Interviewer: An arginine on a loop of the target meets two acidic side chains of the starting design. The target is the regulatory protein VirG from Hyphomicrobiales, and the design is a 76-residue minibinder.

The target sequence is: MALEAAGEEIIGFEDWKLNLSRRQLLDPEGVEVELTTGEFDMLTTFARHAGRVLTRDVLMELTRGRNLEAFDRTIDAQIVRLRRKIETDPKKPQFIKAVRGVGYVFTAKLD

The starting design is: SEKEIYLEMLKRTAKGLQKQTGIVIKFPEEVTIEWIDELIEDIDASIEVNEDDEEQASKFKTLKSIVLILKAILSQ

Here is the predicted structure of the unmutated complex.
């Protein structure tokens, strides 16, 4: 039985495709980018809250780190690792931007 | 002991940074080289995201210095 594309939940941003049903990220050329569970959950959280500034505490809560025991690494470490995988230049990020003194915001344009 | 001195120094410095930044460092019952290496990676990430804020970056660099000394002590 083939799954129909309409039955999959996909968030598109800047020609990337974040497939929530398959837990898969495709870059603009359609190539799969391997994400850890934590990286995928963080990117999903950002995409679902695009344009909203999220504090480190909120990011911890939303990425299934409802308590500190579920948190794999610090938020900053997860951000750096995710940027290295999805930003053209991680030192000049265009998708995941820091808001000094507050947290982080996903500024990629949703499709 | 020297280990205990640097571990206490690390805990106090980390607690101060938590109040300022919200970054939480969970200390295990026993500090291992593996945990220390993961902590160094986390500190380096915080330095990177604070590169435009020299005062904040300096605080994480101080934390890193303490961790590197502790790593050297534990590696003896």
């Amino acid at each position: 039985m083939a799954l129909e594309a309409a039955g999959e939940e996909i968030i598109g941003f800047e020609d990337w495709k974040l497939n929530l049903s398959r837990r898969q990220l495709l870059d603009p050329e359609g190539v799969e980018v391997e994400l850890t569970t934590g990286e995928f959950d963080m990117l999903t959280t950002f995409a679902r809250h695009a344009g909203r500034v999220l504090t480190r505490d909120v990011l911890m809560e939303l990425t299934r780190g409802r308590n500190l025991e579920a948190f794999d690494r610090t938020i900053d470490a997860q951000i750096v690792r995710l940027r290295r995988k999805i930003e053209t230049d991680p030192k000049k990020p265009q998708f995941i931007k820091a808001v000094r003194g507050v947290g982080y915001v996903f500024t990629a344009k949703l499709d | 002991s020297e280990k205990e001195i640097y571990l206490e120094m690390l805990k106090r410095t980390a607690k101060g940074l938590q109040k300022q930044t919200g970054i939480v460092i969970k200390f295990p019952e026993e500090v291992t080289i593996e945990w220390i290496d993961e902590l160094i990676e986390d500190i380096d990430a915080s330095i990177e995201v604070n590169e435009d804020d020299e005062e904040q970056a300096s605080k994480f660099k101080t934390l890193k210095s303490i961790v590197l000394i502790l790593k050297a002590i534990l590696s003896q």

How does the binder sit?

Designer: Its second helix runs along the target's R73, D76, A77 and V80, with a loop reaching R56 and T74 and another reaching R100. All structures and effects here are computed, and none is confirmed by experiment.

Interviewer: What does V49N do, in the binder's second helix?

Designer: The mutant is predicted to bind worse. V49 rests against the target's D76, whereas asparagine leaves the model unsure where the binder sits. A small nonpolar side chain may fit better here, even beside an acid.

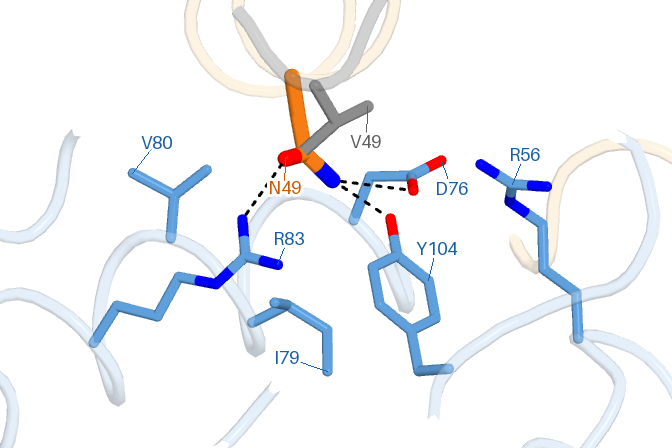
V49N near the target's D76 and V80, with the old side chain gray, the new one orange and target residues blue. Throughout, dashed lines are the polar contacts of just the one model drawn; a bond that most other predictions lack is treated as absent in the text.

Interviewer: And D53Y, in the loop after that helix?

Designer: It is predicted to bind more tightly and becomes the incumbent. The salt bridge to the target's R100 goes, but tyrosine still lies against that arginine, and the binder's D42 gains packing on the target's R73. An aromatic ring probably offers R100 a broader surface.

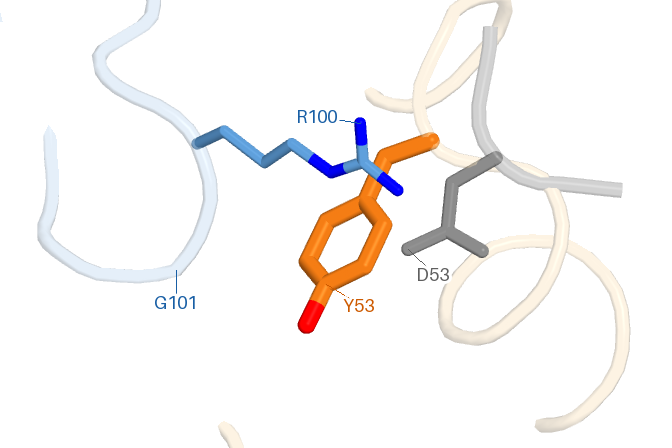
D53Y with the target's R100 and G101.

Interviewer: What about K26M, in the loop before the second helix?

Designer: This mutant is far less likely to bind, by the model. It has no reliable placement, yet K26 makes no consistent contact with the target in the incumbent, so the contacts leave the drop unexplained.

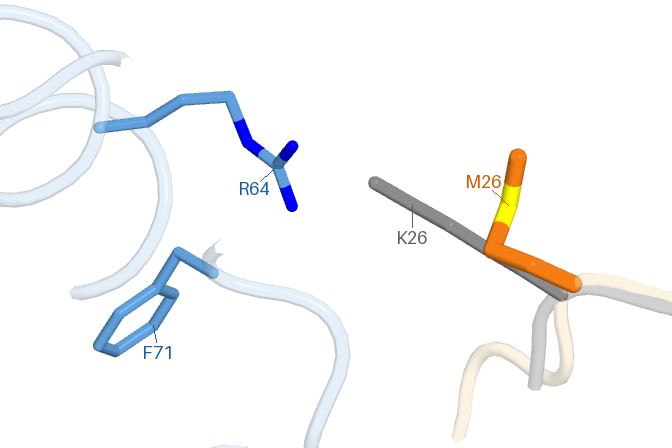
K26M laid onto the earlier design's pose, near the target's R64 and F71.

Interviewer: Suppose V49E and Y53W come together.

Designer: Predicted binding is much weaker. The incumbent's contacts with the target's D76 and R100 give way to an uncertain arrangement. Glutamate may be repelled by D76, and tryptophan may be too bulky, but their effects cannot be separated.

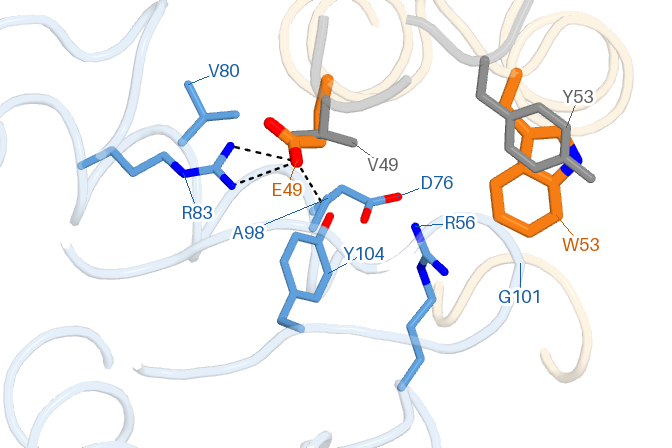
V49E and Y53W with target residues including D76, V80 and G101.

Interviewer: How does I23R fare, in the same loop as K26?

Designer: It is predicted to bind far worse. Isoleucine touches the target's R56, T74 and D76, while arginine keeps only T74. The binder's E38 also loses a backbone hydrogen bond to the target's R73. A long, positive side chain plausibly sits badly beside R56.

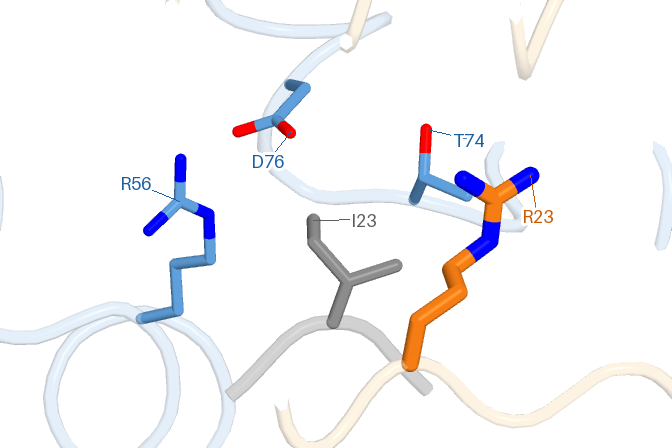
I23R with the target's R56, T74 and D76.

Interviewer: And I23Q?

Designer: By the model, it is more likely to bind, and it is carried forward. Glutamine keeps all three packing partners and adds hydrogen bonds to the target's D76 and the backbone of I75. The binder's D42 also gains a hydrogen bond to the target's T74 backbone and contact with A77. A neutral amide seems to satisfy these polar groups without bringing another charge to R56.

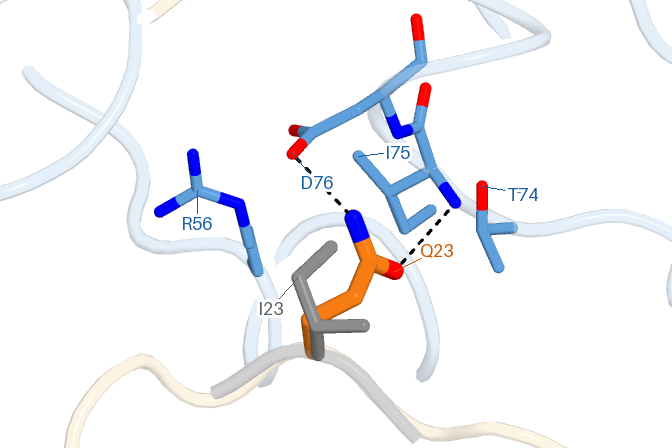
I23Q with the target's R56, T74, I75 and D76.

Interviewer: What comes of E48M, in the second helix, with Y53D?

Designer: The pair is predicted to bind more weakly. Methionine lies against the target's V80, as glutamate does. Aspartate restores the salt bridge to the target's R100 but loses tyrosine's contact with G101. The drop fits the earlier preference for tyrosine, though methionine's share is unknown.

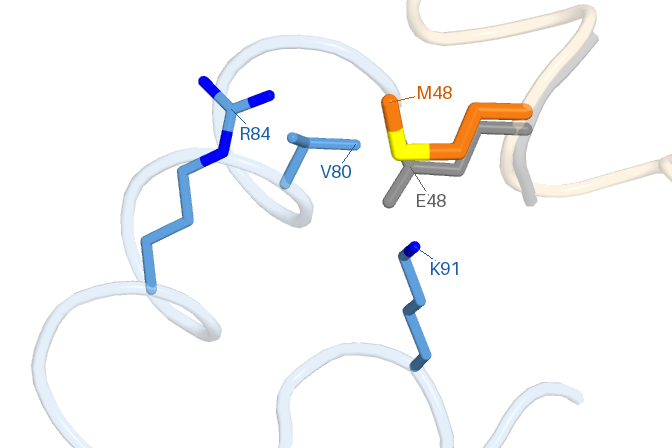
E48M with the target's V80, R84 and K91.

Interviewer: What does E41Y do, earlier in that helix?

Designer: It makes binding much less likely, by the model. A salt bridge to the target's R73 is exchanged for a hydrogen bond to R84, and the binder's D42 loses its packing on R73 and its hydrogen bond to the T74 backbone. E41's charge appears to steady this whole patch.

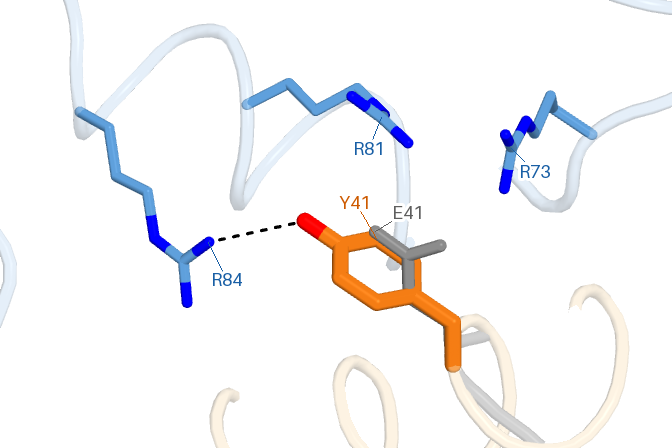
E41Y with the target's R73, R81 and R84.

Interviewer: And next door, D42Y?

Designer: That mutant is predicted to bind far more weakly. D42 nestles among the target's R73, T74 and A77, pairing with the arginine's charge and hydrogen bonding to the threonine's backbone. With tyrosine, the model finds no convincing placement. A large, neutral ring probably matches neither the space nor the charge.

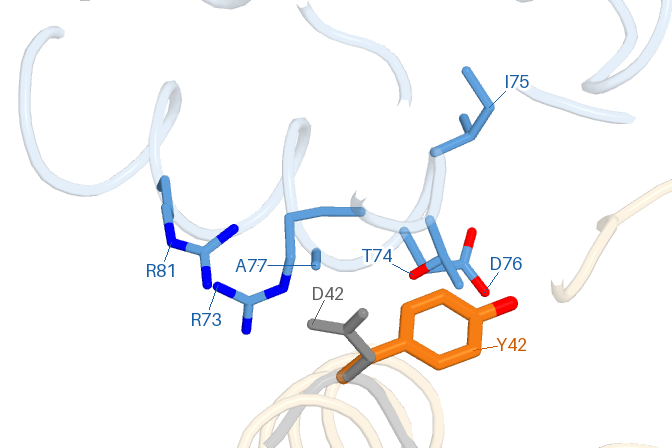
D42Y laid onto the earlier design's pose, with target residues including R73, T74 and A77.

Interviewer: What about V24K in the loop, with E38M in the second helix?

Designer: Together they are predicted to bind better, and both enter the incumbent. Lysine keeps valine's contact with the target's M60. Methionine gives up a backbone hydrogen bond to the target's R73 but packs against both R73 and F71, a natural partner for a flexible nonpolar chain.

The binder's loop contacts change too. K26 forms a salt bridge with the target's D72, P28 meets F71, and Q23 trades its two hydrogen bonds for one to the D76 backbone. Neither replacement can take the credit alone.

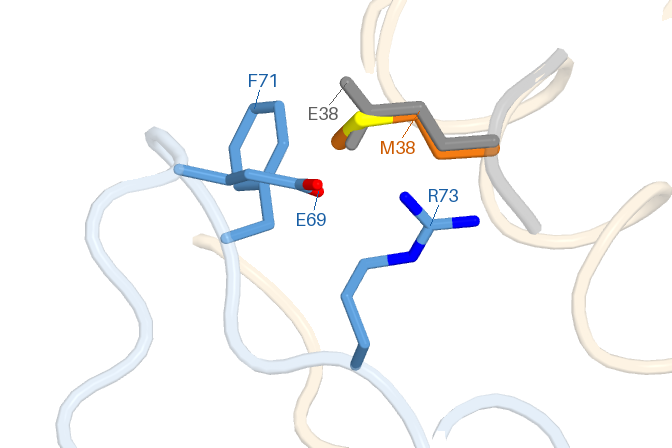
E38M with the target's E69, F71 and R73.

Interviewer: How about W35I, near the start of the second helix?

Designer: Predicted binding is about the same, so the incumbent stays. Isoleucine touches the target's F71, as tryptophan does. The binder's L39 takes up contact with F71 while P28 loses it, and M38 gains a backbone hydrogen bond to the target's R73. An aromatic ring seems dispensable here.

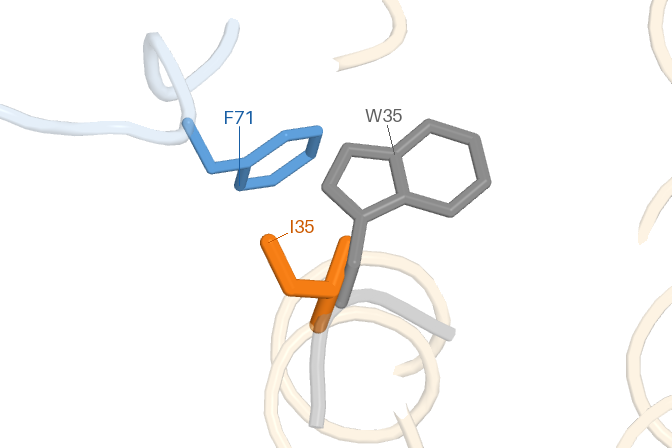
W35I with the target's F71.

Interviewer: What happens with Q56V, in the binder's third helix?

Designer: The mutant is more likely to bind, by the model, and becomes the incumbent. Neither glutamine nor valine touches the target consistently, so the contacts do not account for the gain.

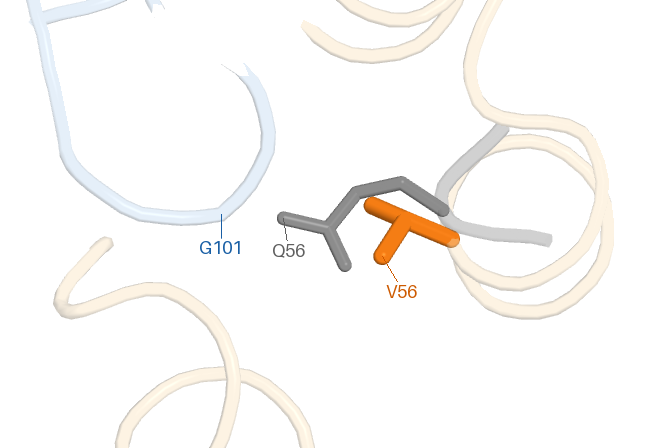
Q56V with the target's G101.

Interviewer: And G22Y, just after the first helix?

Designer: It is predicted to bind much worse. Glycine only grazes the target's R56 and D57, and tyrosine adds just a faint touch on G101. Meanwhile the binder's K26 loses its salt bridge to D72, and W35 and M38 leave the target's F71. The loop may need glycine's small size or backbone freedom.

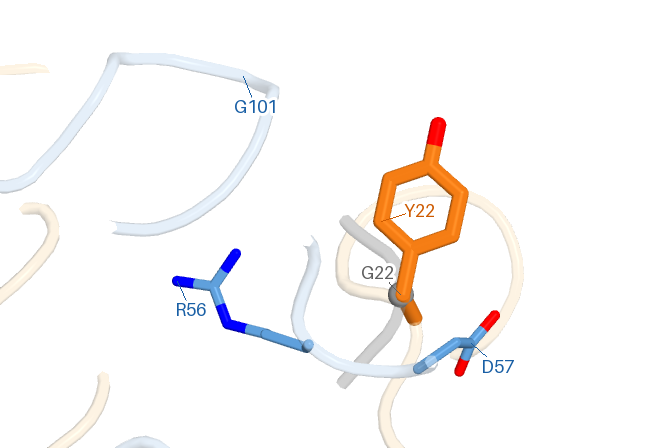
G22Y with the target's R56, D57 and G101.

Interviewer: What does I25V do in that loop?

Designer: Binding is predicted to be far weaker. Isoleucine's light contact with the target's T74 disappears, as does the salt bridge between the binder's K26 and the target's D72. Valine is only one carbon smaller, which suggests that isoleucine helps hold the loop in position.

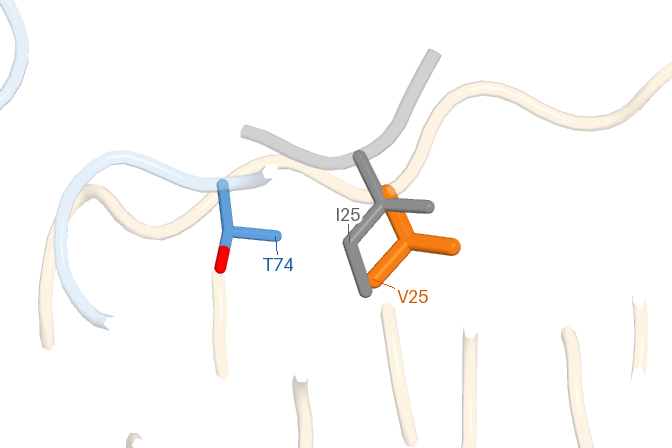
I25V with the target's T74.

Interviewer: And K26E?

Designer: The model makes it less likely to bind. Glutamate still touches the target's D72 but cannot form the salt bridge, and the binder's W35 loses the target's F71. Like charges probably contribute, though methionine's earlier drop, without that bridge to lose, suggests lysine has a further role.

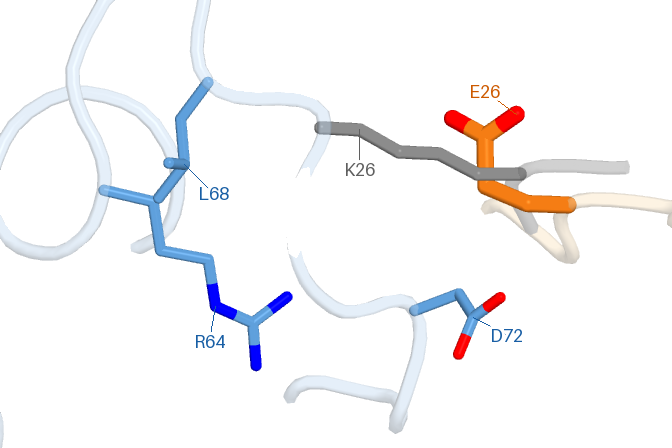
K26E with the target's R64, L68 and D72.

Interviewer: What about W35Y?

Designer: Predicted binding is essentially unchanged, and tryptophan stays. Tyrosine keeps the contact with the target's F71, while the binder's E48 gains one with K91. As with isoleucine, some nonpolar surface against F71 seems to suffice.

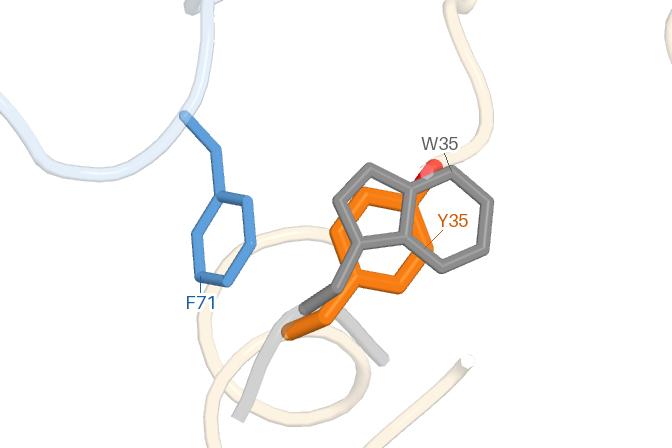
W35Y with the target's F71.

Interviewer: Which design comes out best overall?

Designer: The one carrying I23Q, V24K, E38M, D53Y and Q56V. It is predicted to bind far better than the start, with a confidently modelled interface.

Its sequence is: SEKEIYLEMLKRTAKGLQKQTGQKIKFPEEVTIEWIDMLIEDIDASIEVNEDYEEVASKFKTLKSIVLILKAILSQ

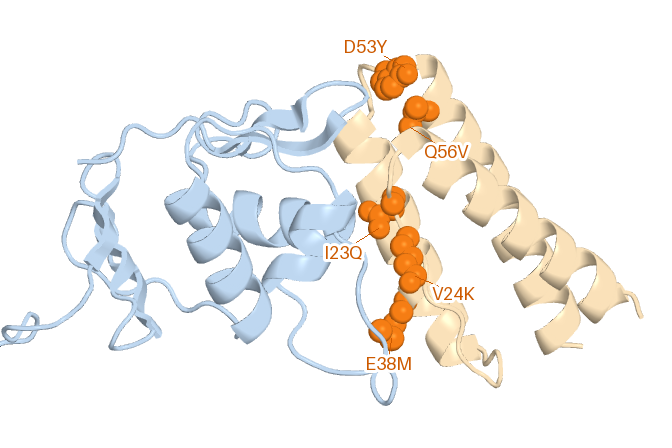
The whole final complex, with the target pale blue, the binder pale orange and side chains that differ from the start as orange spheres.

Interviewer: So what does this target want from a binder?

Designer: The predictions favor acids at binder positions 41 and 42, facing the target's R73, and a small nonpolar residue at 49 against D76. They favor a neutral amide at 23, beside the target's R56 and T74, lysine at 26 for D72, and tyrosine at 53 against R100.

The target's F71 accepts tryptophan, tyrosine or isoleucine at binder position 35. Methionine at 38 and lysine at 24 are supported only as a pair, and valine at 56 helps for reasons that remain unclear.

The predictions argue against tyrosine at 22, 41 or 42, arginine at 23, shortening I25 to valine, methionine or glutamate at 26, and asparagine at 49. The binder's loop from 22 to 26 deserves particular care, since even residues with little target contact appear to matter there.